The target is ThiS from *Desulfopila aestuarii*, a small sulfur carrier protein that takes part in making thiamine. The binder is a nanobody, and both chains are numbered sequentially along the sequences shown. All structures and binding effects described here are computer predictions; nothing has been measured.

Target, ThiS: MKWIQLSRFDQAMQVRVKLLGILPSFYTGPYTEAGLDLDIPTGSTIKDLVEMLGIPRERVAIVTINNMLARAGDCIPEDGIIKLMHSIAGG

Starting nanobody: QVQLQESGGGLVQAGGSLRLSCAASGNIAHLNTMGWYRQAPGKEREFVAGIIASRTEYADSVKGRFTISRDNAKNTVYLQMNSLKPEDTAVYYCAAKDIQTGGKYWGQGTQVTVSS

Predicted complex (target, then binder):
């Protein structure tokens, strides 16, 4: 377990991220309904991902990993599908 | 397409301090993982410190003595090295990863020499 928590640049994993509502407007780069395919460090959390995407934390209300509700501190699994949802999208 | 330029290395006496800088230029919009490695003569390159978004990590051998930080406005990562020891002598390399492409980038290295 200690080895897994010592992050290194050569330890990365593939994930897919879907941004809902206005969240794509914060991402620098092309975005489509297919989502983003990203290569992120192994051991990254939801909090890390949101910061890496440049999305203000207060704009994200609901997060799922593989359609399961997730929290900021949750680790992202390899090949995970993450959805980020806007706090006022219900409006 | 990404260039990393290290600076701040040099010769310092044991107990002294140095601050390394790594400036990133080029296509850096997704360069979200940055860090420092070092390589002493005859040894394998080893991890020193890394920063992923706002989270930092350190090798056990440098915890409490070295601090990594990032200035996003300048696209620059720093390594503050305090309480330096002769065993810290190495070439220090800046490294970065692009999360969109998976690309890995290395700087040219900067020599740090700590005399007893």
């Amino acid at each position: 377990m200690k080895w897994i928590q010592l992050s290194r640049f050569d330890q990365a994993m593939q994930v897919r991220v879907k941004l809902l509502g206005i969240l794509p407007s914060f991402y620098t780069g092309p975005y489509t309904e297919a989502g983003l395919d990203l290569d992120i460090p192994t051991g990254s959390t939801i909090k890390d991902l949101v910061e890496m995407l440049g999305i203000p934390r207060e704009r994200v209300a609901i997060v799922t990993i593989n359609n399961m509700l997730a929290r900021a501190g949750d680790c992202i699994p390899e090949d995970g599908i993450i959805k980020l949802m806007h706090s006022i999208a219900g409006g | 397409q990404v260039q990393l330029q290290e600076s701040g290395g040099g010769l310092v006496q044991a107990g002294g301090s140095l601050r390394l800088s790594c400036a990133a230029s080029g296509n850096i919009a997704h360069l979200n993982t940055m860090g420092w490695y070092r390589q002493a003569p005859g040894k394998e390159r080893e991890f020193v410190a890394g920063i992923i978004a706002s989270r930092t990590e350190y090798a056990d051998s440098v915890k409490g003595r070295f601090t990594i930080s990032r200035d996003n406005a300048k696209n620059t990562v720093y390594l503050q090295m305090n309480s330096l020891k002769p065993e810290d002598t190495a070439v220090y390399y800046c490294a970065a990863k692009d999360i969109q492409t998976g690309g890995k980038y290395w700087g040219q290295g900067t020599q740090v020499t700590v005399s007893s």

The nanobody sits on a patch of ThiS built from three parts. Loops supply M1 to D10, Y27, T28, G43 and S44. Strands supply A12, D37, L38, D39 and P41, and a helix supplies K47, D48, E51, M52 and L53. The patch is mixed in character. Its acidic residues are D10, D37, D39, D48 and E51, its basic ones K2, R8 and K47, and between them lie greasy or aromatic surfaces such as W3, F9, L38, P41 and M52. The starting nanobody is the first baseline. Each step is compared with the current baseline, and its mutations carry forward only if it becomes the new one.

## Step 1: E57Q and A96P

E57Q falls in CDR2 and A96P in CDR3. Together they make the modelled interaction much weaker, so the baseline stays. In the baseline, the E57 side chain hydrogen-bonds to the backbone of target S7 and rests against that residue, while A96 only grazes F9. The model gives no reliable placement for either replacement. Glutamine is close to glutamate in size but neutral, so a lost negative charge near R8 may be part of the problem. The proline could matter as much, and the pair does not separate them.

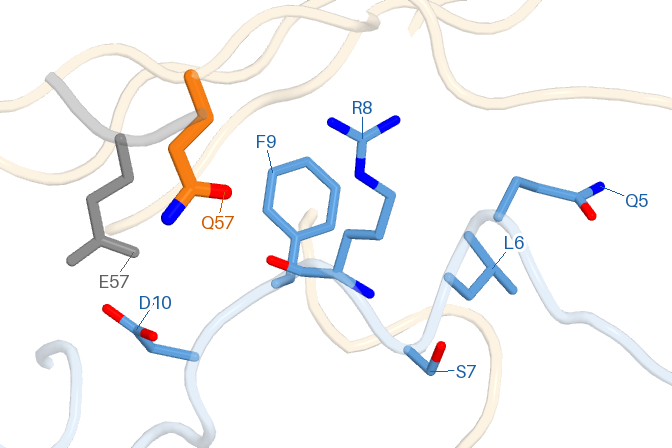
Close-up of E57Q near target residues S7, R8 and F9, with the old side chain gray, the new one orange and the target blue. Throughout, dashed lines are the polar contacts of just the one model drawn; the text counts only contacts that most of the models share.

## Step 2: I52V and G102M

I52V trims a CDR2 side chain and G102M enlarges a CDR3 one. The pair is expected to hurt binding, and the baseline is kept. I52 packs against target P41, and G102 lies at the edge of D39 with little contact. Neither new side chain settles into a dependable position. Valine is smaller than isoleucine, which may leave P41 less well covered, though the bulky methionine is an equally open suspect.

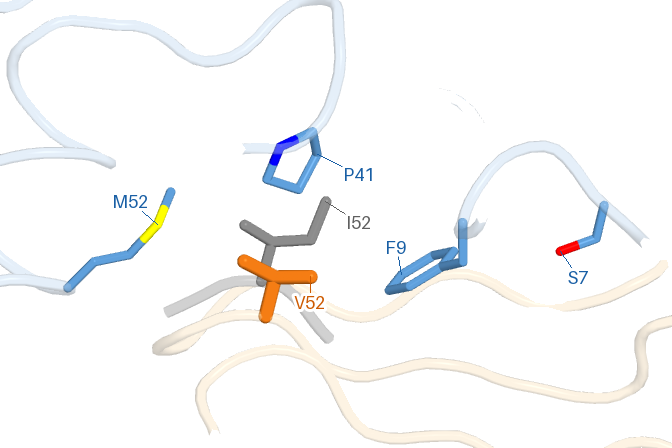
Close-up of I52V near target residues F9, P41 and M52.

## Step 3: D98R and Q100F

Both mutations are in CDR3. The modelled interaction gets weaker with them, and neither is carried forward. D98 makes only slight contact with target D39, whereas Q100 hydrogen-bonds to Y27. The positions of R98 and F100 are both uncertain. Phenylalanine's side chain cannot form a hydrogen bond like glutamine's, so losing the link to Y27 is one plausible cost. Arginine near acidic D39 might look attractive on charge alone, but the pair gives no sign of a benefit.

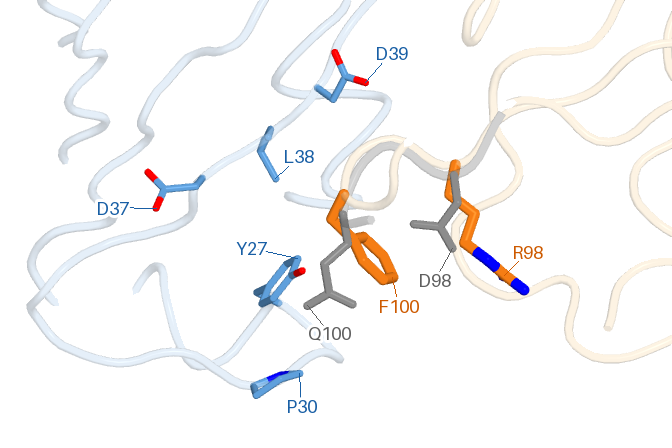
Close-up of D98R and Q100F near target residues Y27, L38 and D39.

## Step 4: K97R and K104R

Here two CDR3 lysines become arginines, and the modelled interaction gets stronger. Both mutations enter the baseline. K97 had used its side chain to hydrogen-bond to the backbone of target F9; R97 instead forms a salt bridge with D39 and packs against A12. R104 stays at the margin, near D10. Elsewhere, the binder's Y37 gains a hydrogen bond and packing with D10, and F47 reaches S7. The new pairing of opposite charges at D39 probably contributes, but the two mutations are not tested apart.

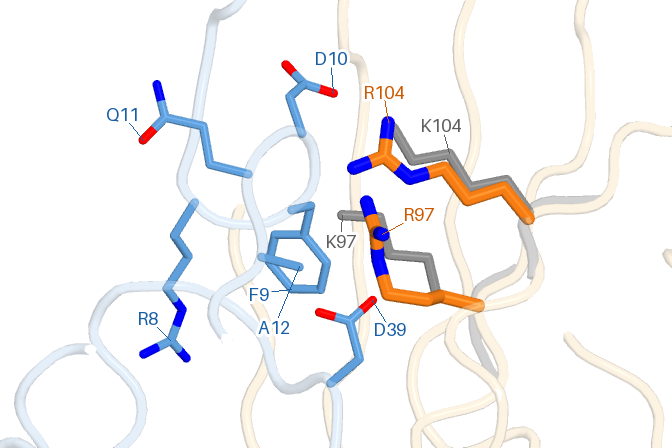
Close-up of K97R and K104R near target residues F9, D10, A12 and D39.

## Step 5: I52V, S54L and E57D

This step changes three CDR2 positions at once, and a much weaker interaction is predicted. The baseline stands. In it, I52 packs against target R8, F9, P41 and M52. S54 hydrogen-bonds to E51 through both its backbone and its side chain, and E57 pairs with R8 in a salt bridge while touching F9. None of the three replacements has a trustworthy pose. Leucine has no polar group to offer E51, which may explain some of the loss, but the blame cannot be divided among the three.

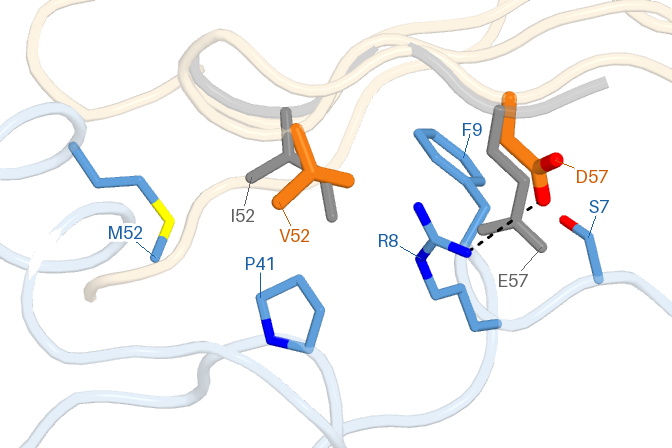
Close-up of I52V and E57D near target residues R8, F9, P41 and M52.

## Step 6: I52F and G102A

I52F puts an aromatic ring in CDR2, and G102A adds a methyl group in CDR3. The combination is expected to help, and it becomes the new baseline. F52 packs against target R8 and P41, a narrower set of neighbors than I52 had, so its contacts alone do not account for the gain. A102 now packs against D39, which G102 hardly reached, and the binder's I99 also moves into contact with D39. The small added side chain at 102 may therefore be useful, though the two mutations arrive together.

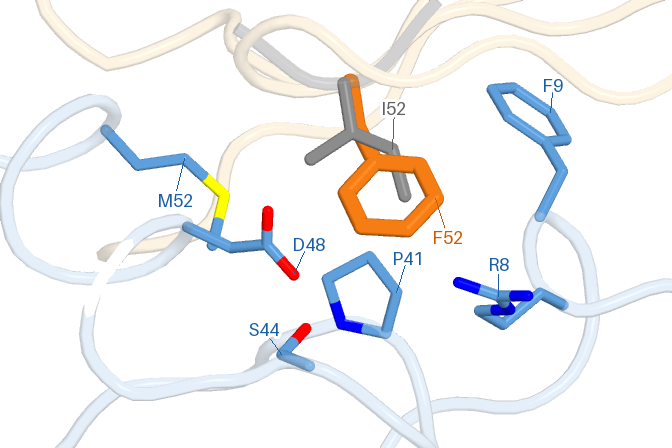
Close-up of I52F near target residues R8, F9, P41 and M52.

## Step 7: E57D and I99Y

E57D shortens an acidic CDR2 side chain, and I99Y brings a larger aromatic one into CDR3. The predicted binding hardly changes, so the baseline is retained. D57 keeps the hydrogen bond to the backbone of target R8, adds a salt bridge with R8 and touches F9, but leaves S7. Y99 keeps its backbone-to-backbone hydrogen bond with D39 and trades packing on D39 and I40 for Y27, L38 and L53, still touching M52. F47 gains L6 but loses F9, and Y37 no longer packs on D10. Gains and losses may roughly cancel.

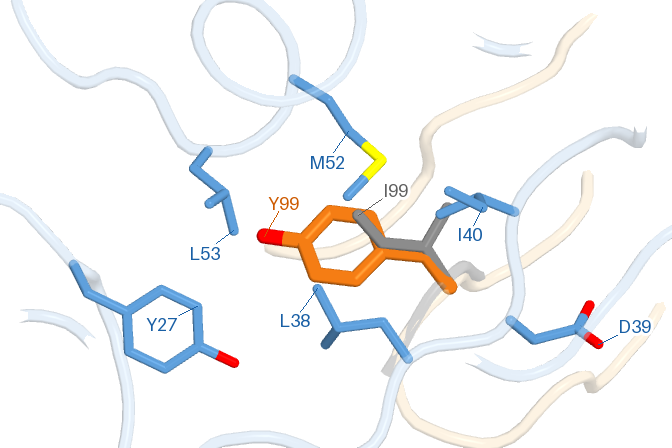
Close-up of I99Y near target residues Y27, L38, D39, M52 and L53.

## Step 8: E57D and A102G

E57D returns, this time with A102G, which undoes the earlier change at 102. The modelled interaction gets weaker, and the baseline is unchanged. E57 had packed on target S7 and R8 and hydrogen-bonded to the backbone of R8; D57 now makes only marginal contact with both. G102 likewise falls back to a faint touch on D39, where A102 had packed. Glycine has no side chain to fill that space, a likely part of the loss, with D57's weaker hold another candidate.

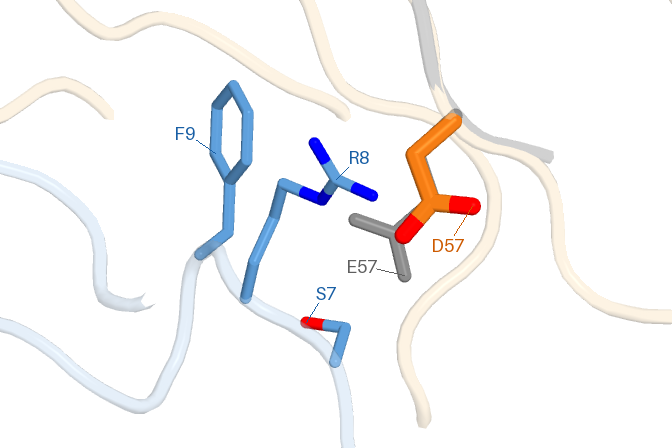
Close-up of E57D near target residues S7, R8 and F9.

## Step 9: F52P and S54D

Both mutations lie in CDR2. They are expected to hurt badly, and neither is kept. F52 packs against target R8 and P41, while S54 hydrogen-bonds to E51 with both backbone and side chain. The model is unsure where P52 and D54 go. Aspartate would set a negative charge opposite the negative E51, so repulsion is a reasonable inference. Replacing the F52 ring with proline may also cost something.

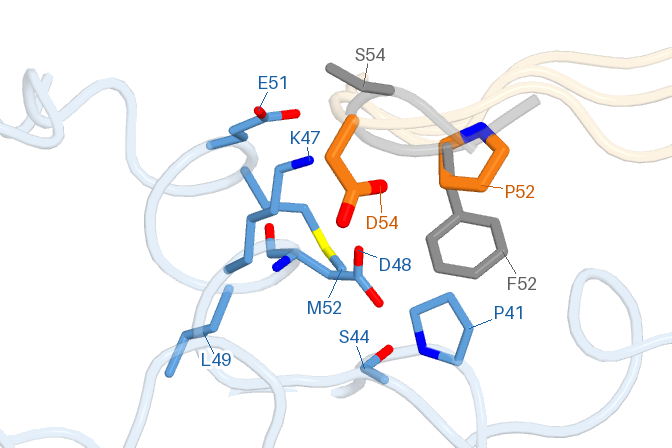
Close-up of F52P and S54D near target residues P41, D48, E51 and M52.

## Step 10: F52T and A102V

F52T swaps the CDR2 ring for a small, polar side chain, and A102V adds bulk in CDR3. The predicted interaction becomes much weaker, leaving the baseline in place. F52 had covered target R8 and P41, and A102 had packed on D39; no clear pose emerges for T52 or V102. Threonine offers much less nonpolar surface than phenylalanine, which may explain part of the drop, but valine at 102 is not cleared.

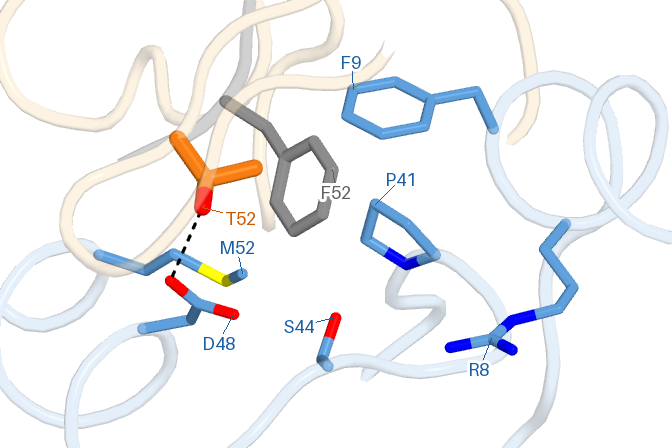
Close-up of F52T near target residues R8, F9, P41 and M52.

## Step 11: M34F and R104K

M34F is in CDR1 and R104K in CDR3. Together they leave the modelled binding about level, and the baseline does not move. Residue 34 only skims target F9 before and after. K104 preserves the salt bridge that R104 makes with D10 and also packs on F9. R97 gains contact with F9 as F47 loses it. Lysine and arginine are both positively charged, which probably explains why the D10 pairing survives.

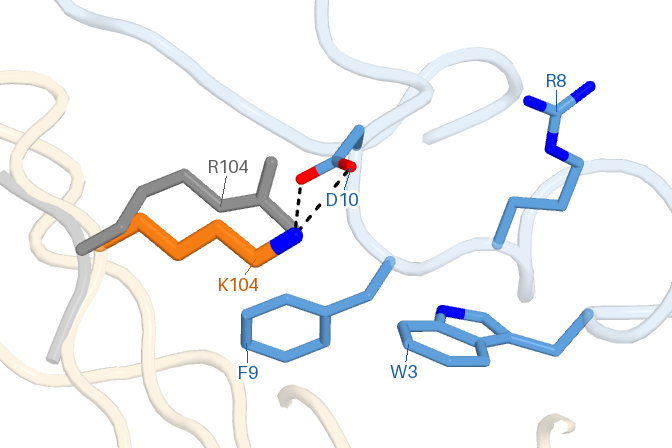
Close-up of R104K near target residues W3, F9 and D10.

## Step 12: E57D, Q100I and A102G

This step repeats the two mutations of step 8 and adds Q100I in CDR3. A much weaker interaction is predicted, a larger loss than in step 8, and the baseline holds. D57 packs on target F9 but loses its predecessor's contacts with S7 and R8. I100 packs on L38, and G102 again scarcely meets D39. The binder's H30 also gives up its hydrogen bond to the backbone of T28. Q100I appears to deepen the loss in this setting, yet its own contact with L38 does not show why.

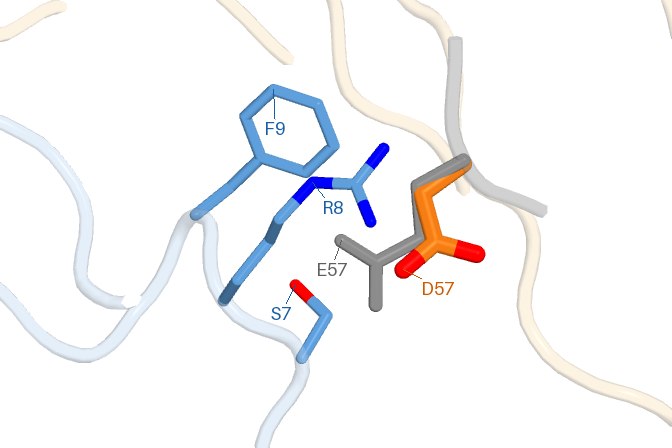
Close-up of E57D near target residues S7, R8 and F9.

## Step 13: T33I and R97Y

T33I alters CDR1 and R97Y alters CDR3. The pair is expected to hurt severely, and both are dropped. T33 packs on target F9, and R97 holds a salt bridge with D39. The new side chains have no well-defined positions. Tyrosine is uncharged and cannot replace the salt bridge, a likely cost, although isoleucine at 33 may share responsibility.

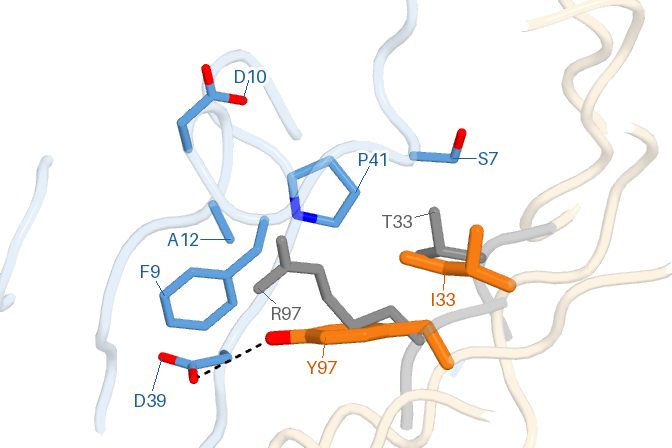
Close-up of T33I and R97Y near target residues F9, A12 and D39.

## Step 14: R55S and R97S

Two arginines, one in CDR2 and one in CDR3, become serines. The modelled interaction weakens, and the baseline remains. R55 forms a salt bridge with target D48, packs on it and hydrogen-bonds to the backbone of G43, despite lying near the like-charged R8. S55 keeps only a hydrogen bond to D48. R97 loses its salt bridge with D39, and S97 finds no lasting partner. Removing two positive charges that face acidic residues probably explains much of the loss.

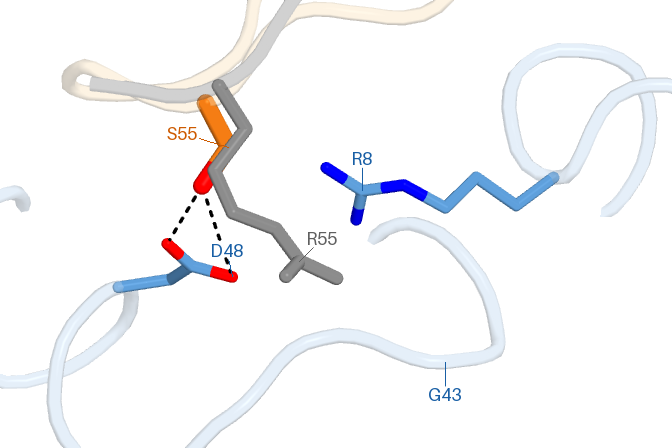
Close-up of R55S near target residues R8, G43 and D48.

## Step 15: T33S and F52I

T33S makes a small trim in CDR1, and F52I restores the original CDR2 residue. The change is expected to hurt, so the baseline keeps T33 and F52. S33 still packs on target F9. I52 contacts F9 and P41 but gives up R8, while A53 loses D48 and R55 loses its hydrogen bond to the backbone of G43. The missing aromatic ring at 52 may matter, but T33S is not excluded.

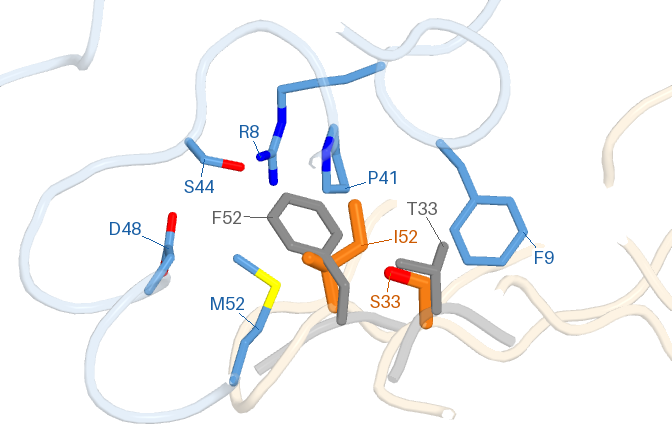
Close-up of T33S and F52I near target residues R8, F9, P41 and M52.

## Step 16: Q100F and R104K

Both mutations are in CDR3. The predicted interaction is weaker, and the baseline carries on unchanged. F100 packs on target L38, which Q100 touched only lightly, and K104 keeps the salt bridge with D10. Meanwhile H30 loses its packing on Y27 and its hydrogen bond to the backbone of T28. Since R104K came with little change in step 11, Q100F is the likelier cause; its size may disturb the nearby contacts.

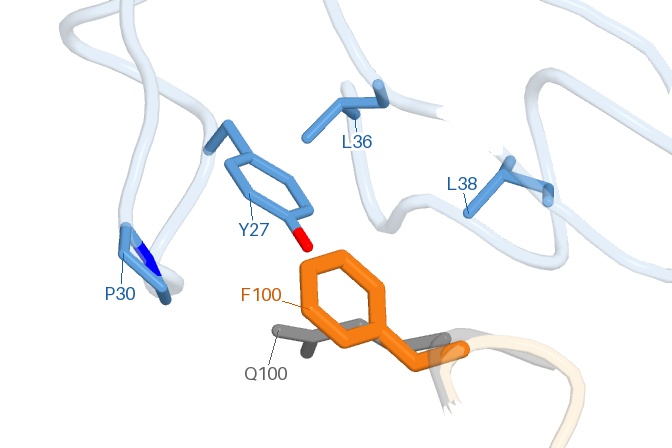
Close-up of Q100F near target residues Y27, P30 and L38.

## Step 17: E57D, I99Y and Q100I

The pair from step 7 returns with Q100I added. The modelled interaction gets stronger, and all three mutations join the baseline. D57 pairs with target R8 and touches F9, and Y99 packs on Y27, L38, M52 and L53 while keeping its backbone link to D39, all as in step 7. I100 itself has only light contact with Y27, D37 and L38. N32 gains a hydrogen bond to the backbone of D39, while R55 loses the one to the backbone of G43. Comparison with step 7 points to Q100I as the helpful addition alongside D57 and Y99, but the contacts do not explain the benefit.

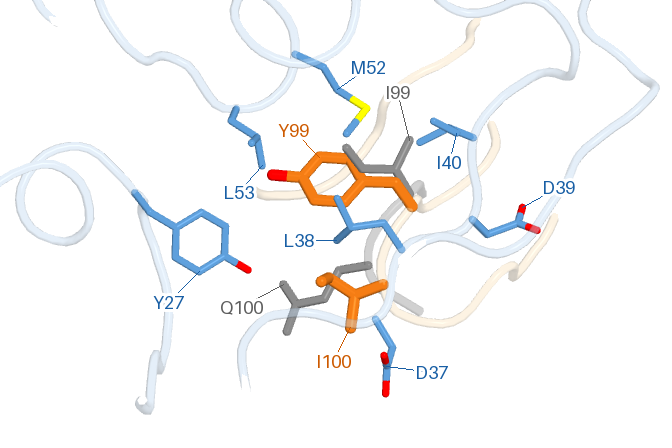
Close-up of I99Y and Q100I near target residues Y27, L38, D39, M52 and L53.

## Step 18: N32A and M34Y

Both mutations are in CDR1. They are expected to help, and both enter the baseline. A32 still packs on target M52 but gives up the hydrogen bond that N32 made to the backbone of D39. Residue 34 has no lasting target contact as either methionine or tyrosine, and F52 loses its contact with S44. Nonpolar alanine may suit M52 better than polar asparagine, but the listed contacts do not fully explain the gain.

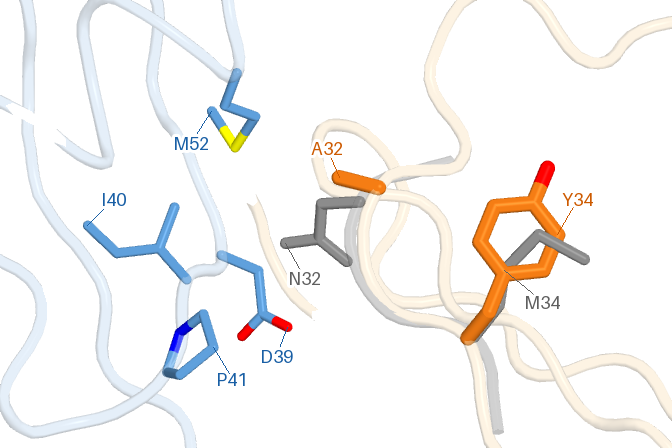
Close-up of N32A and M34Y near target residues D39, P41 and M52.

## The final design and what this target wants

The baseline after step 18 is the best design overall, with a much stronger predicted interaction than the starting nanobody.

Final nanobody: QVQLQESGGGLVQAGGSLRLSCAASGNIAHLATYGWYRQAPGKEREFVAGIFASRTDYADSVKGRFTISRDNAKNTVYLQMNSLKPEDTAVYYCAARDYITAGRYWGQGTQVTVSS

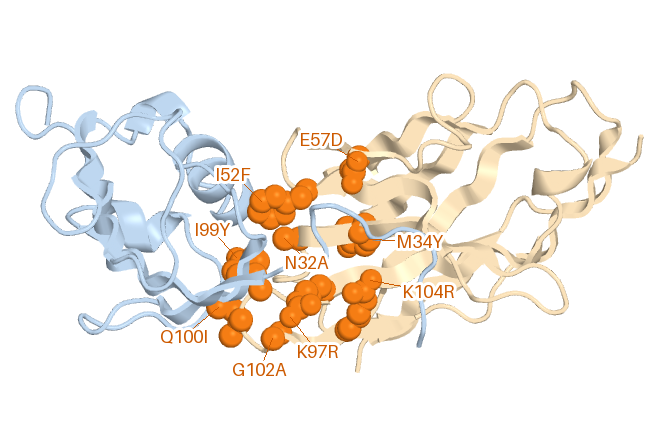
The whole final complex, with the target pale blue, the binder pale orange, and the side chains that differ from the start shown as orange spheres.

The predictions favor matching charge around the edges of the patch. Arginine at 97 faces target D39, and arginine at 55 faces D48; serine at both together is predicted to weaken binding, as is tyrosine at 97 alongside T33I. A positive residue at 104 suits D10, with lysine and arginine both able to make that pairing. Position 57 wants an acidic side chain beside R8. Aspartate serves in the final design, but its results depend on its partners.

At 52, phenylalanine is favored over the valine, isoleucine, threonine and proline tried, always in combination with other mutations. It covers F9, P41 and M52 in the final model. Serine at 54 suits E51; leucine and aspartate there both accompany large predicted losses. Threonine at 33 is the safer choice against F9, although neither alternative was tested alone.

In CDR3, tyrosine at 99 reaches Y27, L38, M52 and L53. Isoleucine at 100 appears to help beside Y99 and D57, but not in the setting of step 12, while phenylalanine at 100 fares poorly in both combinations tried. Position 102 favors alanine: glycine gives little contact with D39, and the bulkier methionine and valine appear only in weakened designs. In CDR1, alanine at 32 rests on M52, while the role of tyrosine at 34 remains unclear.

The predictions therefore favor keeping the positive charges opposite D10, D39 and D48, an acidic residue near R8, and aromatic surface at 52 and 99. They advise against a negative charge facing E51 and against bulk at 102. Because most mutations were tried together, testing them singly would be the most useful next check.